Q: The target is the histidine biosynthesis bifunctional protein HisIE: MSSPRKLTSQDLIKWDADGLVVGVIQDSKTQQVLMVGYFSKDSLKITQDTGFVTFWSRSRKEIWVKGETSGNNFKVVDIHFDCDGDALLILVTPIGPACHTGAVTCFDGQIN

The starting minibinder is: GEEKELKKYAKAFMRIILNYAKGKRENALKAAEELLKMFRKEEKKYAKNEDMQIFYKSLKKLKEKLSQ

This is the structural model for those sequences.
Amino acid sequence: MSSPRKLTSQDLIKWDADGLVVGVIQDSKTQQVLMVGYFSKDSLKITQDTGFVTFWSRSRKEIWVKGETSGNNFKVVDIHFDCDGDALLILVTPIGPACHTGAVTCFDGQIN
Amino acid sequence: GEEKELKKYAKAFMRIILNYAKGKRENALKAAEELLKMFRKEEKKYAKNEDMQIFYKSLKKLKEKLSQ
């Protein structure tokens, strides 16, 4: 069985120039992509330690615990990184709507 | 209803994580112990609620980590 590589050490991640890595949040059951966000070394460690997605907010330059105000959060099921180590795939169980708009996913819009 | 209660527990849990994230380990531990007490008082009410069970199990694990 072929599976994405699980994150076993932050040493495998290629942090960008700002010390961040991008992560794609995906519903582990529906496979729906829920949102994309950034992680610092600290926010990723908190995510791993607590089992709940914690981002780094680029606009506010601070740790952002997903759901700290709304209660709508992402329970971590598994964390993977891509072959180059410069992006994460985070499989989650979403508890509540993922987006501040009330939508299940933040990718509800369509360009066409 | 249960959705309002789930949101209340979820917010409380996320605040514990925020305290942990800010290095406020003792505050996070105290809040975790208090929230666990609330869960235990209503344990049978939530026995079949999958989201509440996720929080309950995760909270126990986090409390253990905070106690080390």

A: All structures and effects on binding here are computed, with nothing measured by assay.

Q: Is the design with lysine 11 to phenylalanine and lysine 65 to tyrosine predicted to bind more strongly?

A: No, it appears to bind far more weakly. Originally, binder Lys11 in helix 1 rests against the target's loop residues Thr69 and Ser70, and binder Lys65 in helix 3 against target Asp49. With both mutations, no reliable pose emerges. Aromatic rings may suit these polar sites poorly, though either mutation could be responsible.

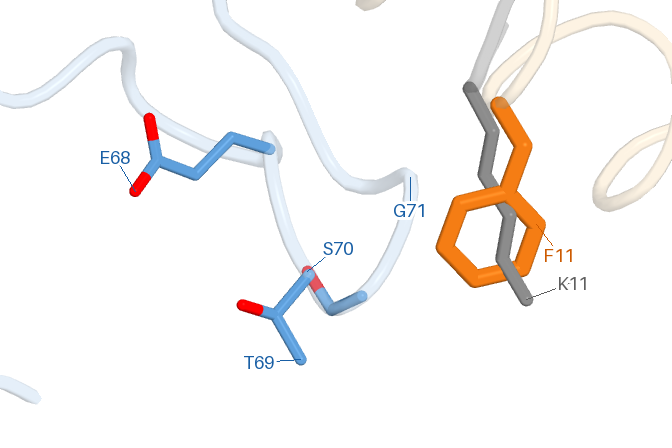
Lysine 11 to phenylalanine near target Glu68 to Gly71, with the old side chain gray, the new one orange and target residues blue. The close-ups each come from a single predicted structure, whose polar contacts are dashed; the text follows the consensus of the predictions, so the two can differ.

Q: How do leucine 18 to methionine and phenylalanine 55 to alanine compare with the starting template?

A: They probably underperform it badly. Binder Leu18 in helix 1 covers target Val65, and binder Phe55 in helix 3 meets target Phe52, Asn73 and Ile95. The mutant cannot be placed with confidence. Losing the ring plausibly leaves a hollow, but Met18 may contribute.

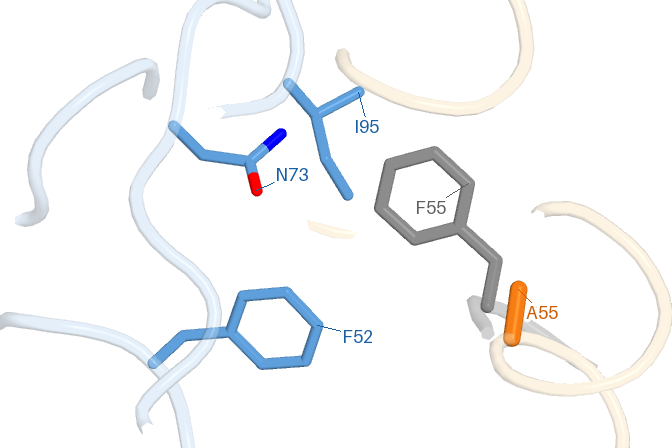
Phenylalanine 55 to alanine, overlaid on the template's pose, near target Phe52, Asn73 and Ile95.

Q: Does alanine 21 to phenylalanine improve recognition of the target?

A: No, predicted recognition worsens sharply. Binder Ala21 in helix 1 sits against Ile46 on a target helix, whereas Phe21 yields no dependable complex. The ring is probably too large for that space.

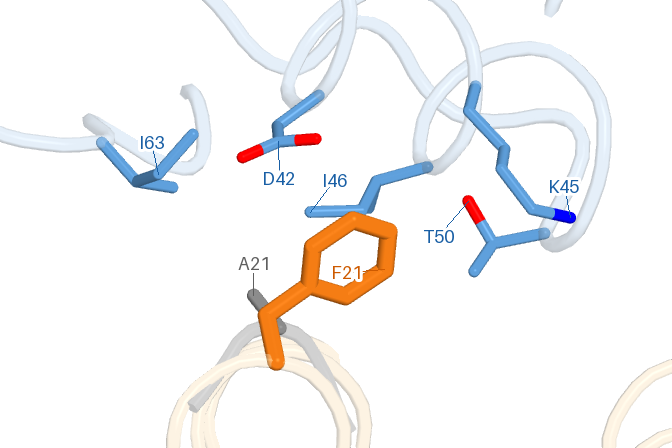
Alanine 21 to phenylalanine, overlaid on the template's pose, near target Ile46, Thr50 and Ile63.

Q: What is the effect of phenylalanine 55 to tyrosine?

A: Favourable: predicted binding improves, and this becomes the template. The binder's ring keeps its contacts with target Phe52 and Ile95, and the side chain now hydrogen-bonds to target Asn73, although binder Leu6 leaves Ile95. Tyrosine seems suited to a hydrophobic patch with a polar edge.

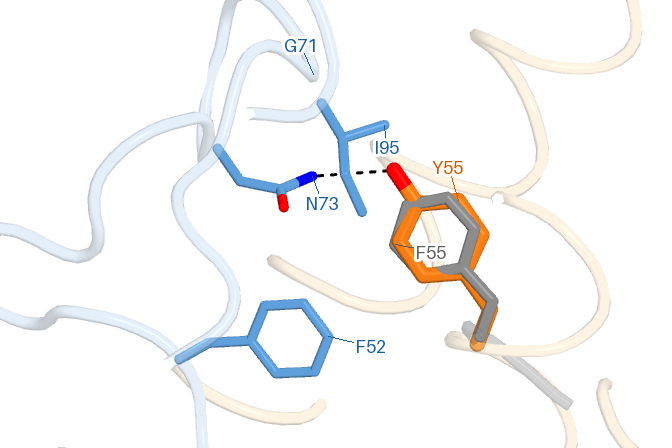
Phenylalanine 55 to tyrosine near target Phe52, Asn73 and Ile95.

Q: Is the tyrosine 55 to isoleucine design predicted to bind more strongly?

A: No, it appears comparable, so Tyr55 stays. Binder Ile55 still meets target Phe52 and Ile95 but lacks the hydrogen bond. Binder Leu6 regains target Ile95, while binder Leu62 loses target Thr50. Apparently hydrophobic bulk can serve here without a ring or hydroxyl.

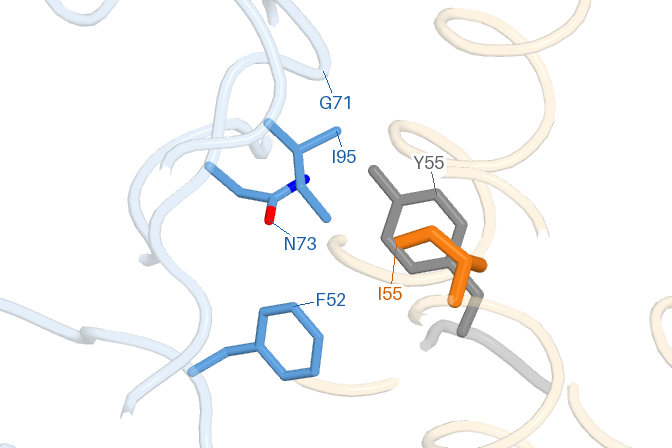
Tyrosine 55 to isoleucine near target Phe52, Asn73 and Ile95.

Q: How do lysine 11 to leucine and alanine 21 to leucine compare with the template?

A: They probably underperform it. Binder position 11 shifts from target Ser70 to Thr69 and Gly71, and Leu21 still touches target Ile46. Despite fresh packing elsewhere, binder Lys7 loses its hydrogen bond to target Asn72, and binder Met14 leaves target Val65. Either leucine may be displacing helix 1.

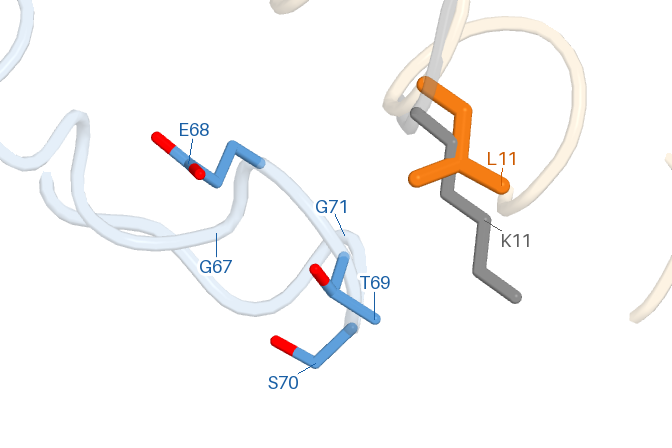
Lysine 11 to leucine beside the target loop from Gly67 to Gly71.

Q: Does lysine 61 to arginine improve recognition?

A: No, predicted recognition is essentially unaffected. Binder Lys61 in helix 3 has no lasting target contact, and arginine only grazes target Gln48 through Gly51. Keeping the same charge at the periphery seems to matter little.

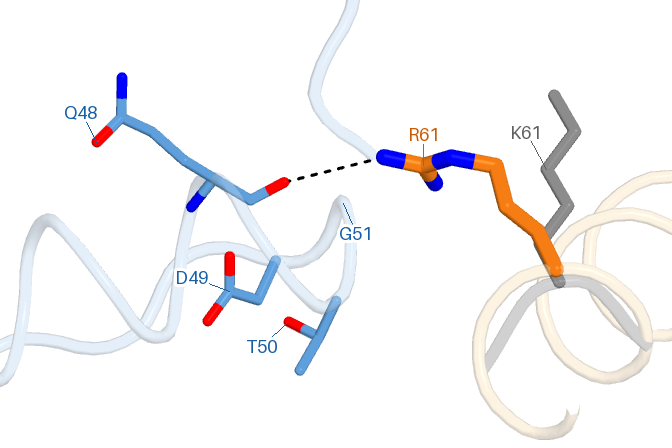
Lysine 61 to arginine near target Gln48 to Gly51.

Q: What is the effect of serine 58 to lysine?

A: Unfavourable: predicted binding suffers greatly. Both side chains touch target Phe52 from helix 3. Binder Lys65 gains a salt bridge to target Asp49, but binder Asp51 and Ile54 lose target Ile95. A long, charged residue may crowd a spot where serine fits.

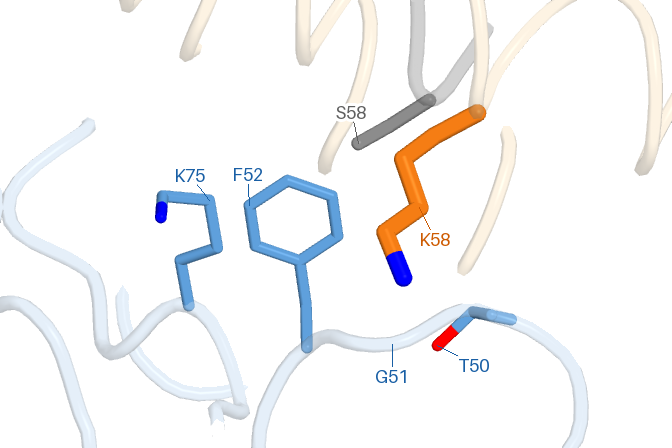
Serine 58 to lysine near target Thr50, Phe52 and Lys75.

Q: Is the aspartate 51 to valine design predicted to bind more strongly?

A: No, it appears comparable. Valine, like aspartate, contacts target Ile95 from helix 3. Binder Ile54 loses that same residue, while binder Lys65 forms a salt bridge with target Asp49. The more hydrophobic partner for Ile95 brings no evident net gain.

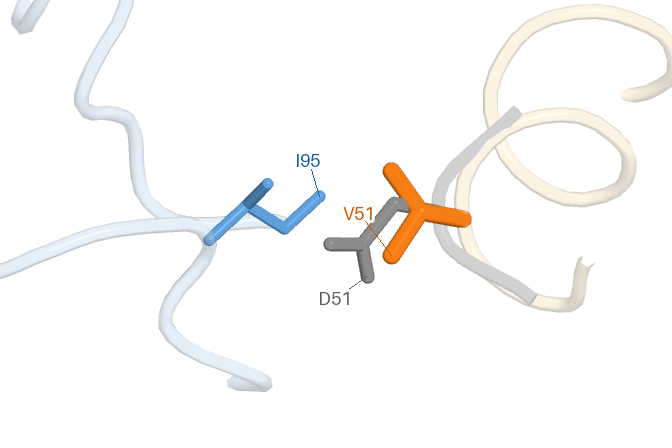
Aspartate 51 to valine beside target Ile95.

Q: How does methionine 14 to asparagine compare with the template?

A: It probably matches it, so Met14 stays. From helix 1, methionine spans target Phe52, Val65, Gly67, Glu68 and Asn73. Asparagine gives up Phe52 and Val65 but hydrogen-bonds to Asn73 and the Gly67 backbone. Binder Lys7 and Tyr55 also gain hydrogen bonds to the target loop's backbone. Polar contacts may be compensating for lost packing.

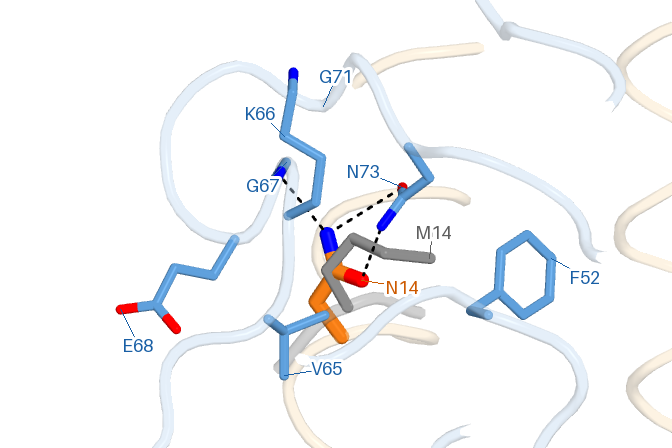
Methionine 14 to asparagine near target Phe52, Val65, Gly67, Glu68 and Asn73.

Q: Do lysine 7 to glutamate and lysine 65 to glutamine improve recognition?

A: No, predicted recognition is much worse. Binder Lys7 in helix 1 contacts target Gly71 and hydrogen-bonds to Asn72, whereas glutamate merely brushes Thr69 and Ser70. Binder Gln65 scarcely reaches target Asp49, and binder Lys11 and Met14 lose loop contacts. Removing positive charge near acidic target residues may hurt, but the mutations' effects cannot be separated.

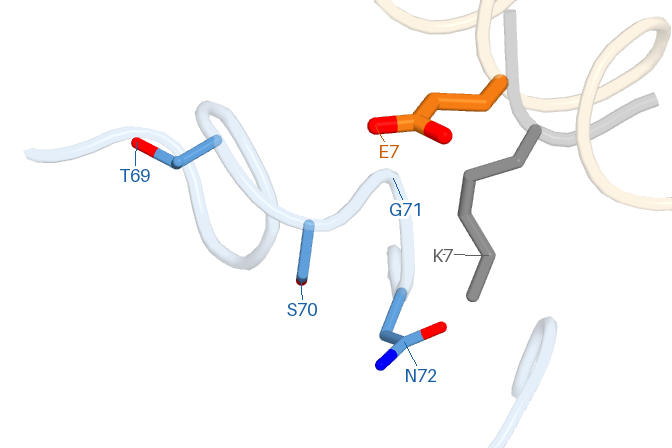
Lysine 7 to glutamate beside target Thr69 to Asn72.

Q: What is the effect of aspartate 51 to glutamine with tyrosine 55 to alanine?

A: Unfavourable: predicted binding suffers severely. No trustworthy pose remains to replace binder Asp51's contact with target Ile95, or Tyr55's with Phe52, Asn73 and Ile95. Both Ala55 designs fare this way, suggesting a need for bulk there, although each carries another mutation.

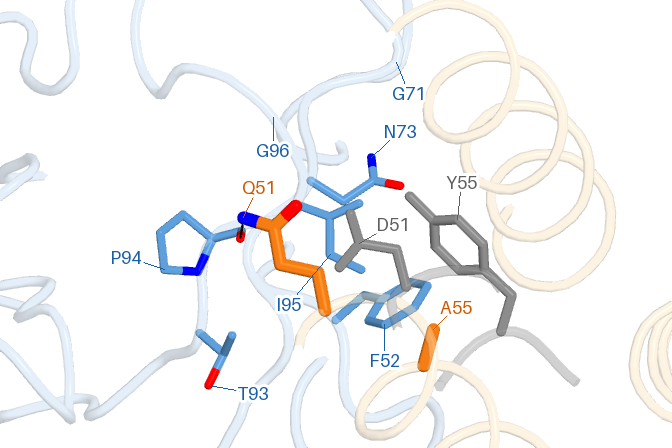
Tyrosine 55 to alanine and aspartate 51 to glutamine near target Phe52, Asn73 and Ile95.

Q: Is the design with leucine 18 to arginine and asparagine 19 to leucine predicted to bind more strongly?

A: Yes, it appears to, and both mutations join Tyr55 in the template. Binder Arg18 keeps leucine's contact with target Val65, adding a salt bridge to Glu68 and a hydrogen bond to the Ile63 backbone. Binder Lys11 also gains a hydrogen bond to the target's Thr69 backbone. Neither residue at binder position 19 engages the target steadily. Arginine's hydrocarbon stem and charged tip offer the likelier explanation, but an indirect benefit from Leu19 remains possible.

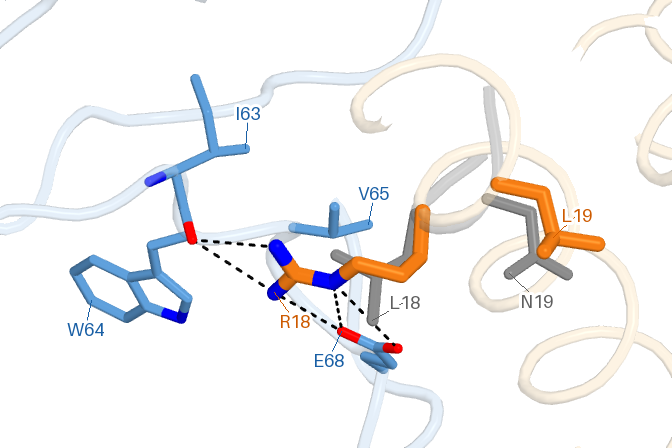
Leucine 18 to arginine and asparagine 19 to leucine near target Ile63, Val65 and Glu68.

Q: How does tyrosine 20 to asparagine compare with this template?

A: It probably falls far short. Binder Tyr20 in helix 1 lies against target Ile46, Asp49 and Thr50 and hydrogen-bonds to Asp49. Asparagine, presumably too short, holds none of these. Binder Arg18 also loses target Val65, and binder Leu62 loses target Thr50.

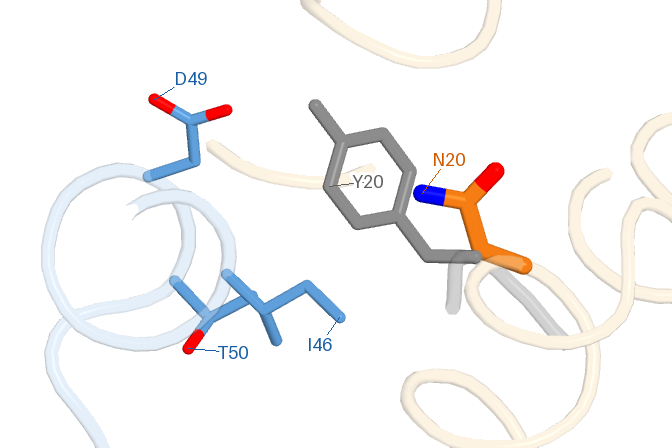
Tyrosine 20 to asparagine near target Ile46, Asp49 and Thr50.

Q: Does lysine 61 to arginine improve recognition on the current template?

A: No, predicted recognition is about the same. Neither binder side chain keeps a stable contact with the target, which fits a peripheral position.

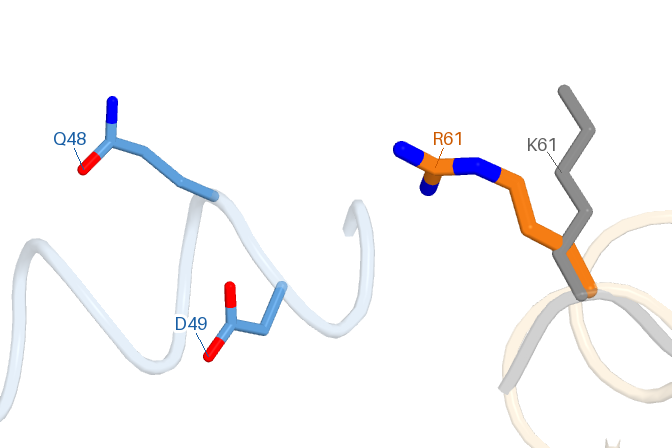
Lysine 61 to arginine near target Gln48 and Asp49.

Q: What is the effect of aspartate 51 to valine on this template?

A: Neutral: predicted binding is little altered. Binder Val51 takes over aspartate's contact with target Ile95, while binder Ile54 again loses it, perhaps offsetting any benefit.

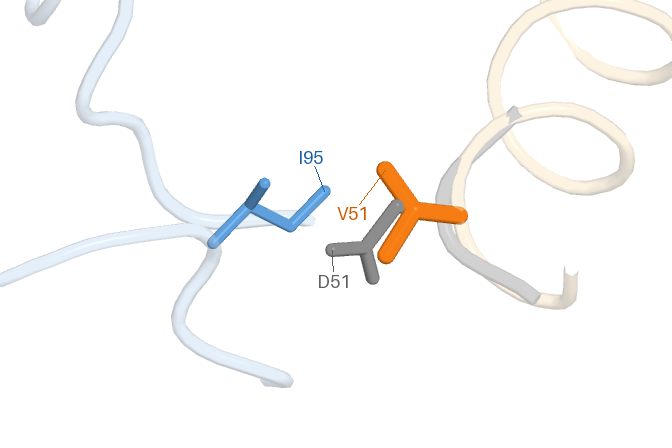
Aspartate 51 to valine next to target Ile95.

Q: Which design is best overall?

A: The one carrying phenylalanine 55 to tyrosine, leucine 18 to arginine and asparagine 19 to leucine. It is predicted to do far better than the start, with a confidently modelled interface.

Its sequence is: GEEKELKKYAKAFMRIIRLYAKGKRENALKAAEELLKMFRKEEKKYAKNEDMQIYYKSLKKLKEKLSQ

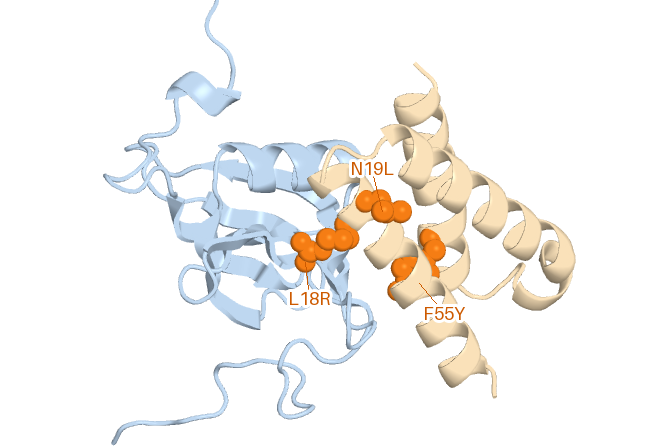
The final complex, with the target pale blue, the binder pale orange and side chains that differ from the start as orange spheres.

Q: What does this target want from a binder?

A: The predictions favour hydrophobic cover over target Phe52, Val65 and Ile95, bordered by polar contacts. Binder Phe13, Met14, Ile17, Ile54 and Tyr55 supply much of that cover. Position 55 appears to need bulk, with tyrosine or isoleucine serving, while position 14 also accepts a hydrogen-bonding asparagine.

At the edges, they favour binder Tyr20 against target Asp49 and Thr50, and probably Arg18 reaching across Val65 to Glu68. Binder Lys7, Lys11 and Lys65 seem worth keeping for the target's Thr69 to Asn72 loop and Asp49, although each is only changed alongside another mutation. Binder positions 51 and 61 tolerate valine and arginine respectively, without gain.

The predictions argue against putting large side chains in place of binder Ala21 or Ser58, shortening Tyr20 and, less certainly, reducing position 55 to alanine.